Substitutions in a minibinder against an LLM class oxidoreductase

The target was an LLM class flavin-dependent oxidoreductase from Actinomadura madurae.

Target sequence: MTATDGLDFQGEFYRTRLDSFGSAVPLENRAAIRVYGSGMTPASLRAMSRAAHGIALHPLAAFAPYLEGTALPSIAETGASPAIAAWCVTSVHPDAGRAMREARARLALYLSVPGLGRVADGTPWKKDVARLRQAAPAHHGRPDWAALGELVPPDLAEELAVVGSPDEAAEKLASRREGLGRRGIDELVLQPGRDGRYGRAVAGGHRGDRGGLGRRLLTHRVS

Starting binder: VDPFNIILRTDDNVMILNFRDRPPPPPDPDDPDTIPPSDVVKMLLQLLGNNEEARELAEELEKLLKNSKDMTEEVMEEIIRKVIEIVQIL

Backbone model:
Amino acid sequence: MTATDGLDFQGEFYRTRLDSFGSAVPLENRAAIRVYGSGMTPASLRAMSRAAHGIALHPLAAFAPYLEGTALPSIAETGASPAIAAWCVTSVHPDAGRAMREARARLALYLSVPGLGRVADGTPWKKDVARLRQAAPAHHGRPDWAALGELVPPDLAEELAVVGSPDEAAEKLASRREGLGRRGIDELVLQPGRDGRYGRAVAGGHRGDRGGLGRRLLTHRVS
Amino acid sequence: VDPFNIILRTDDNVMILNFRDRPPPPPDPDDPDTIPPSDVVKMLLQLLGNNEEARELAEELEKLLKNSKDMTEEVMEEIIRKVIEIVQIL
């Protein structure tokens, strides 16, 4: 976030976010706040496994090749048993083509980051991700993420995100939750697309909007 | 280059604390709940109502962040533990 995006916004933004968070967790229930870590490297995953209440897997860290090859082994070698929640990019719209375009735009942002795009190494999509990273400007620019999303293959987007109409997304979310549950992941946290509206409301599956103040994440616990 | 974030959560609310100077994306870099590194300590104090014990721990966290040249596994672990101490003051 740039300083222009955040200065007045950042002051008022803090107050708004703090008020919303504080109202959800009364002062006398401070012990109810859980601390999760999010990181991509074995070192960060080991630190989080030992010290945090849980691990928040980035959407790209929940990608099966990386999850099985790197993330879960790193967690397991500590011997600890943290809660594991996987963030999942969710792009839901009655127009499936728009859902796919919005998902690819969000994924282009993530895949263009070297530390995140590396999850595609060893997969058929390595060269596609490399091409995207060469086309994307540095993080200080204002990339046209919709246009860069055209470099994200749709089949890769289907692997990294839940994309589709409301009914398709509900089915895909249930399947993904079951698969992650078999891998010991306790919870699926739905991350909306860039506009946020359809992802939060519909991707919650069997729940409507929660309402309330500020941005809230919908979760589906596995157990 | 490698992201490291701490996420404060309740059942259905999150706040993302970014501990890197470079902007590796957090799980959602456009999430308005993402707190930049320069504001993390201030936000934690506001969350806890500015009690004296929280202030002391927040100062320790600030020193840890300023004095660490590298974000090593040990430093990340210490940051996480300090944040837990801060949010669980009773």

All structures and binding outcomes here were computational predictions, and none was measured.

Variant 1. L8M+P27S+D33E+I84V changed binder residues that touched the target's Val35 (Leu8, Ile84), Arg17 (Asp33), and Trp87 and Tyr110 (Pro27). Predicted affinity held level. The binder shifted and Ser27 disengaged, while Met8 reached target Ile33, perhaps offsetting part of the loss.

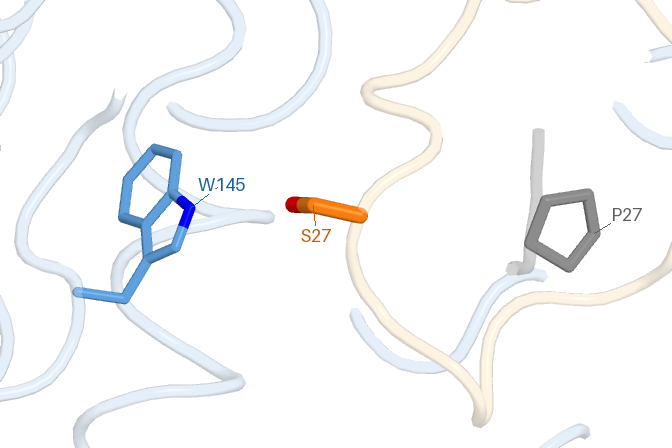
P27S near target Trp145, with the old binder overlaid on the new pose (old side chain gray, new orange, target blue). Throughout, dashed lines are the polar contacts of just the one model drawn; the text counts only contacts that most of the models share.

Variant 2. In V14L+P26N+I35L+E73K, binder Val14 had touched target Leu217, Ile35 had met target Tyr14 and Arg17, and Glu73 had formed salt bridges with target Arg46 and Arg50. Predicted affinity fell sharply. Leu35 and Lys73 lost those contacts in a shifted pose. A positive charge beside two arginines was a plausible cause, though it was not tested alone.

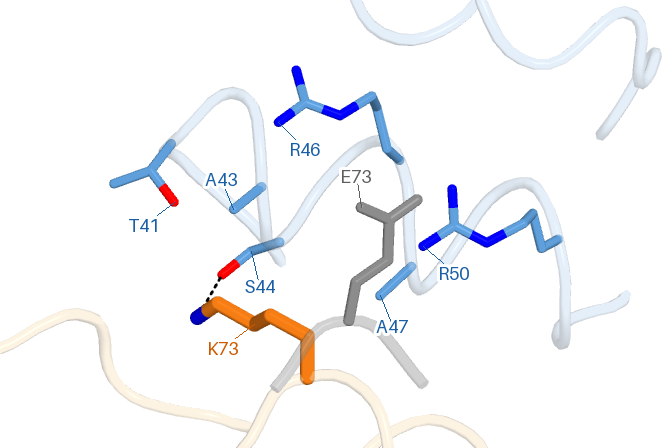
E73K with target Ala43, Arg46 and Arg50.

Variant 3. D28H+T34Q+E73W+I84Y replaced the binder's partners for target Arg106 (Asp28), Arg17 (Thr34), Arg46 and Arg50 (Glu73), and Val35 and His53 (Ile84). A large fall in predicted affinity followed. The binder could not be placed reliably, so lost salt bridges and added bulk remained only suspects.

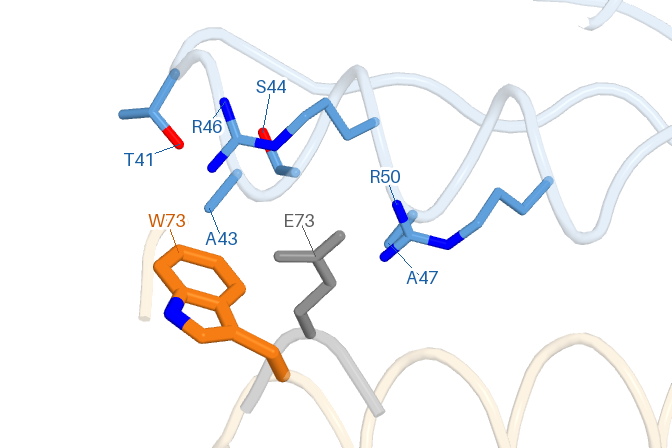
E73W with target Ala43, Arg46 and Arg50.

Variant 4. V14I+P25I+P26N+T34V altered binder Val14, beside target Leu217, and three loop residues: Pro25 lay against target Tyr110 and Val113, Pro26 grazed target His58, and Thr34 bonded to target Arg17. Predicted affinity rose, and all four were carried forward. The loop moved, setting Ile25 against target His58 and Trp87, with backbone hydrogen bonds to target Tyr110 and Gln191. Unlike proline, isoleucine has a backbone NH to donate, which may have helped, but no substitution was isolated.

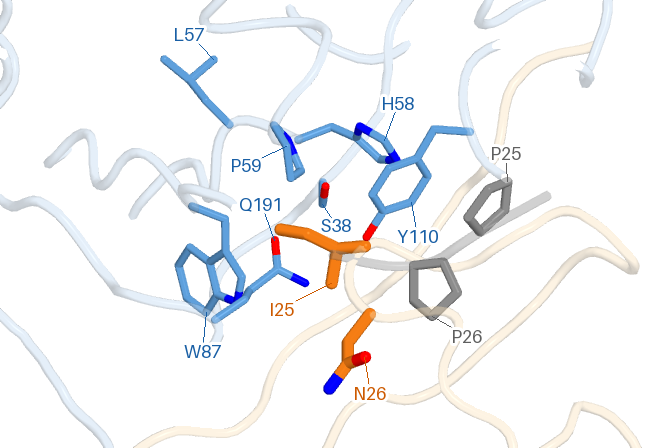
P25I and P26N with target His58, Trp87, Tyr110 and Gln191, the old binder overlaid on the new pose.

Variant 5. Before N5L+I6K+D33V+L48F, binder Asn5 paired its backbone with target Ser38, Ile6 brushed target Val35, and Asp33 and Leu48 touched target Arg215 and Arg30, respectively. Predicted affinity was essentially unchanged. The binder docked differently, with Leu5 detached and Lys6 against target Leu217, making individual effects hard to read.

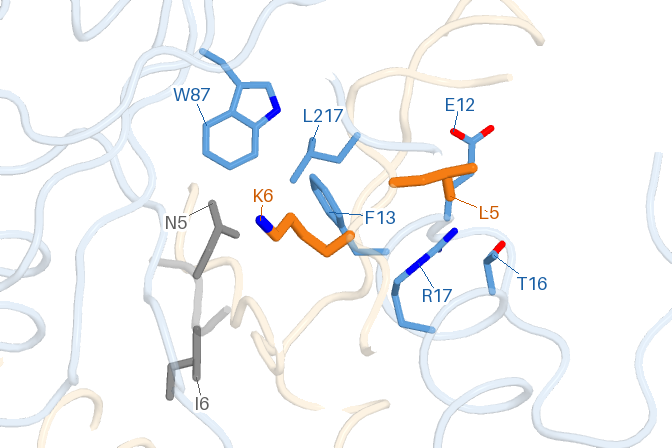
I6K and N5L with target Phe13, Trp87 and Leu217, the old binder overlaid on the new pose.

Variant 6. I7V+I25L+V34D+G49Y exchanged two binder residues touching target Trp87, Ile7 and Ile25, and two with only glancing contacts. There was little change in predicted affinity. Val7 and Leu25 both still reached that tryptophan, suggesting that similar aliphatic side chains could serve.

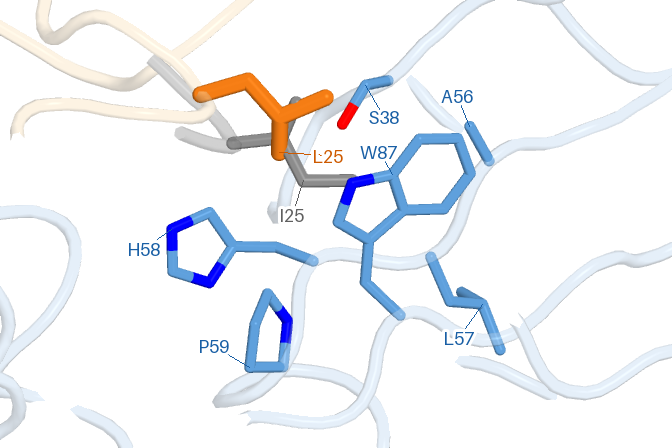
I25L with target Ser38, His58 and Trp87.

Variant 7. L8A shortened a residue in the binder's first strand that only skimmed target Ile33, Arg34 and Val35. Predicted affinity fell. Ala8 made similarly faint contacts, which explained little; the leucine may have supported the binder's own fold.

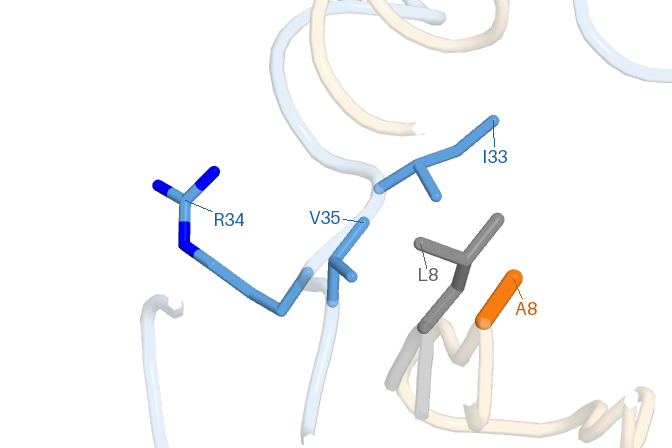
L8A with target Ile33, Arg34 and Val35.

Variant 8. T10K lengthened a residue on the same strand that lightly touched target Ile33 and Leu217. Predicted affinity rose, making this the best design so far. Lys10 lay against target Phe21 and Ile33, and binder Arg9 and Asp39 gained hydrogen bonds to target Tyr36 and Tyr14, respectively. Lysine's long hydrocarbon stem probably covered a nonpolar patch that threonine could hardly reach.

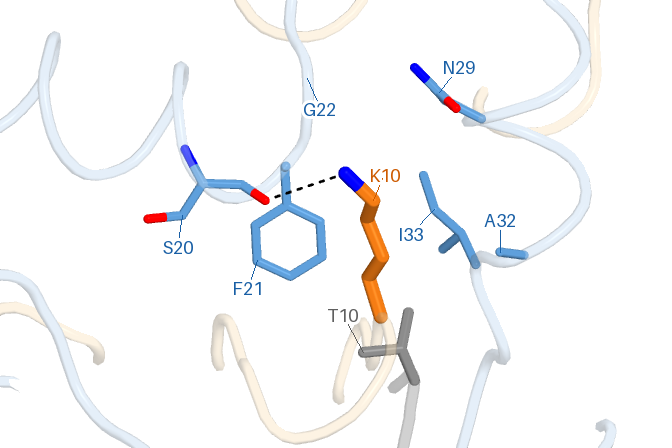
T10K with target Phe21, Asn29 and Ile33.

Variant 9. P3F+D12Q+D33S+I80E changed binder Pro3, against target Met40 and Leu116; Asp12 and Asp33, salt-bridged to target Arg216 and Arg215; and Ile80, against target Met48, Ala51 and Ala52. Predicted affinity fell steeply. The pose shifted, both bridges vanished, and Glu80 kept only target Met48. Placing a charge on that nonpolar surface was likely one of several costs.

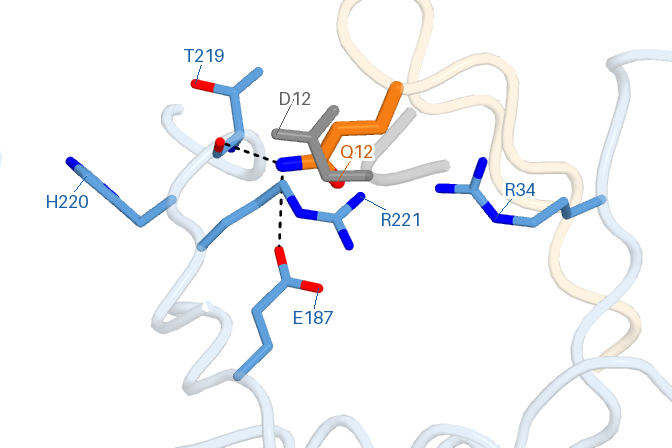
D12Q with target Arg34 and Glu187, the old binder overlaid on the new pose.

Variant 10. L8K+K10M+D33N+L47V replaced three binder residues touching target Phe21 (Leu8, Lys10, Leu47), plus Asp33, the partner of target Arg215. The result was a fall in predicted affinity. In a different pose, Met10 met target Trp87 and Val189, and all three lost their hold on the phenylalanine, possibly removing an anchor.

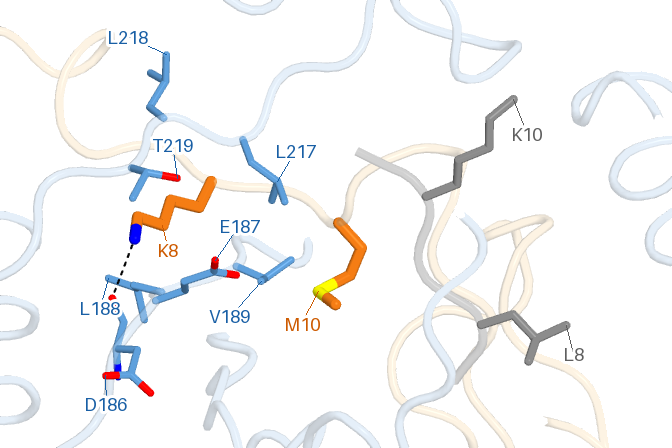
K10M and L8K with target Glu187, Val189 and Leu218, the old binder overlaid on the new pose.

Variant 11. I7F+I14M+N26H+L47I involved binder Ile7 at target Tyr36, Ile14 at target Leu217, the loosely engaged Asn26, and Leu47 at target Leu18 and Phe21. Predicted affinity fell. Phe7, Met14 and His26 all reached target Trp87, while binder Pro23 lost target Leu109 and Val113. Crowding around the tryptophan may have disturbed the loop.

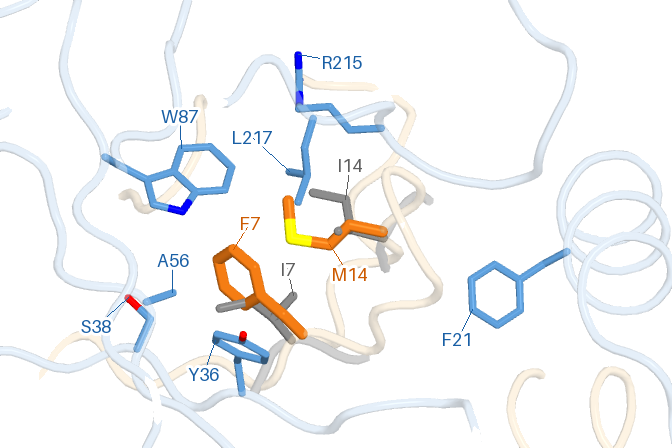
I7F and I14M with target Tyr36, Trp87 and Leu217.

Variant 12. I80F enlarged the residue in the binder's third helix that rested on target Met48, Ala51 and Ala52. Down went predicted affinity, although Phe80 kept those neighbors and added target Val35 and Gly37. The ring was perhaps too bulky for this space; extra contacts did not guarantee a better fit.

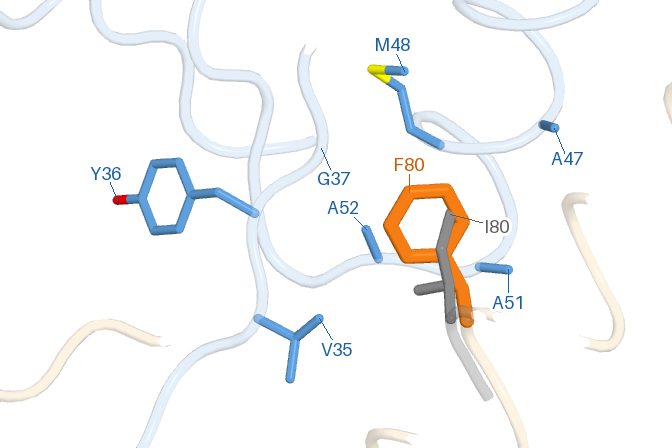
I80F with target Val35, Gly37, Met48, Ala51 and Ala52.

Variant 13. D33N neutralized a binder loop residue salt-bridged to target Arg215. Predicted affinity stayed about the same. Asn33 hydrogen-bonded to that arginine's backbone instead, suggesting that the charge was dispensable.

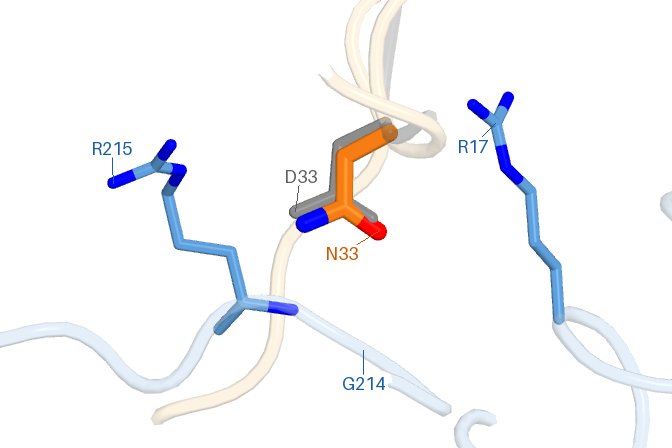
D33N with target Arg17, Gly214 and Arg215.

Variant 14. D2V+P3G+D39E+E73D altered the binder's contacts with target Thr41 (Asp2), Met40 and Leu116 (Pro3), Tyr14 (Asp39), and Arg46 and Arg50 (Glu73). Predicted affinity fell. Asp73 preserved both salt bridges, whereas the other three positions disengaged, making them the likelier source of the loss.

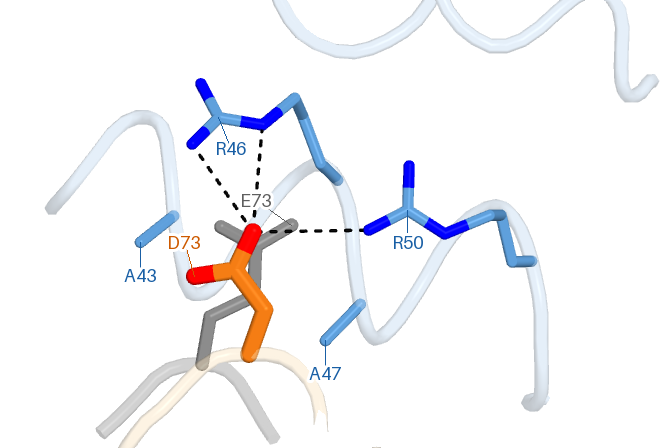
E73D with target Ala43, Arg46 and Arg50.

Variant 15. In R9E+Q46A+L48T+L90I, binder Arg9 had bonded to target Glu187 and Tyr36, Gln46 and Leu48 had touched target Leu18 and Arg30, and Leu90 had grazed target Leu27. Predicted affinity hardly moved. Glu9 lost the salt bridge but kept its backbone bond to target Arg34, which perhaps mattered more.

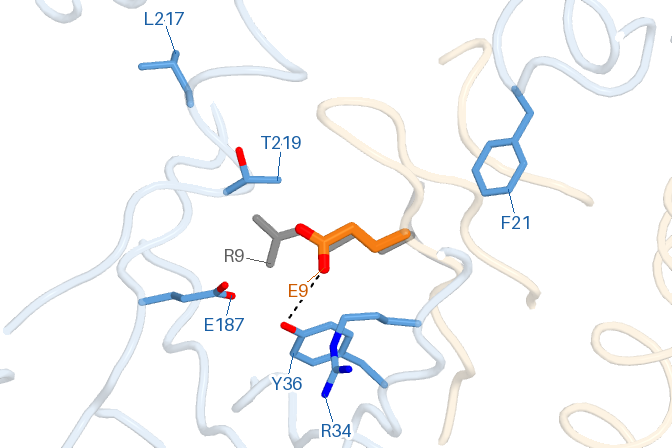
R9E with target Arg34, Tyr36 and Glu187.

Variant 16. D12Y+P32F+D39M+Q46E replaced the binder's partners for target Arg216 (Asp12), Phe13 and Arg17 (Pro32), Tyr14 (Asp39), and Leu18 (Gln46). Predicted affinity fell. Tyr12 lost the salt bridge, Met39 moved to target Phe9, and Phe32 and Glu46 came away. The cost may have been spread over several lost contacts.

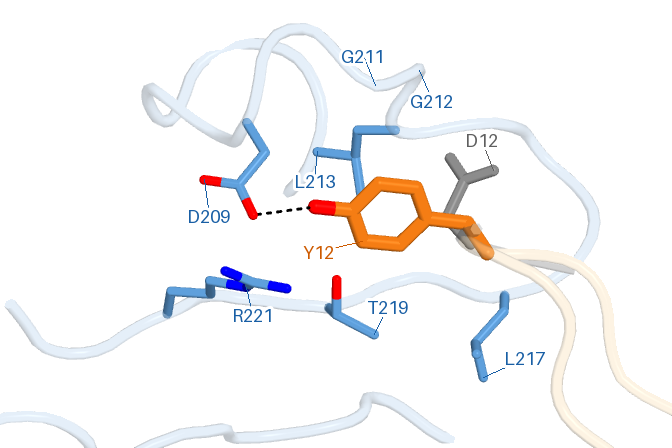
D12Y with target Leu217 and Thr219, the old binder overlaid on the new pose.

Variant 17. R9W put a large ring in place of the binder arginine that bonded to target Glu187 and Tyr36. Predicted affinity neither rose nor fell appreciably. Trp9 kept the backbone pairing and spread across target Ala85, Trp87 and Val189. As with Glu9, this suggested a position tolerant of very different side chains.

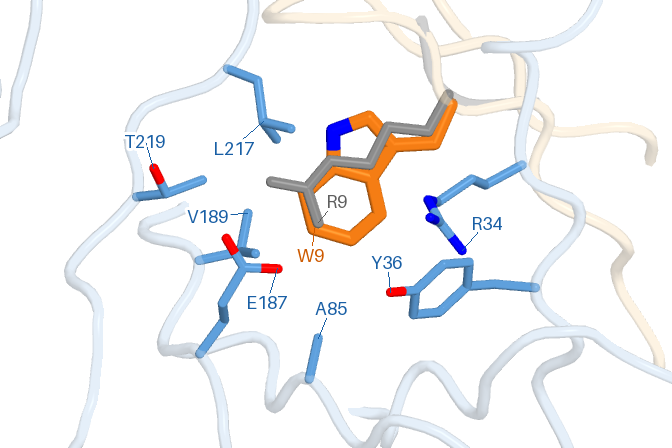
R9W with target Tyr36, Ala85, Glu187 and Val189.

The best design overall was variant 8, carrying T10K+V14I+P25I+P26N+T34V, with higher predicted affinity than the start.

Final binder: VDPFNIILRKDDNIMILNFRDRPPINPDPDDPDVIPPSDVVKMLLQLLGNNEEARELAEELEKLLKNSKDMTEEVMEEIIRKVIEIVQIL

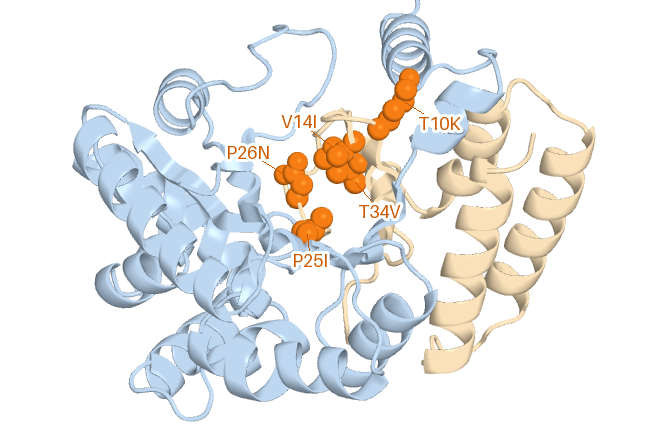
The final complex, with the target pale blue, the binder pale orange and side chains differing from the start as orange spheres.

The predictions favored a binder that paired its first strand, through positions 5, 7 and 9, with target Ser38, Tyr36 and Arg34. Around target Phe21, they favored leucine at binder position 8 and lysine's long stem at 10, supported by Met15 and Leu47. An aliphatic residue at binder position 25 suited target His58 and Trp87. On the binder's third helix, isoleucine at 80 suited the patch at target Met48, and an acidic residue at 73 complemented target Arg46 and Arg50. Binder positions 9 and 33 did not need their charges.

The clearest substitutions to avoid were alanine at binder position 8 and phenylalanine at 80. On weaker evidence from combined substitutions, the predictions also disfavored a charge at 80, losing the acid at 73, several large side chains around target Trp87, and replacing binder Pro3, Asp12 or Asp39.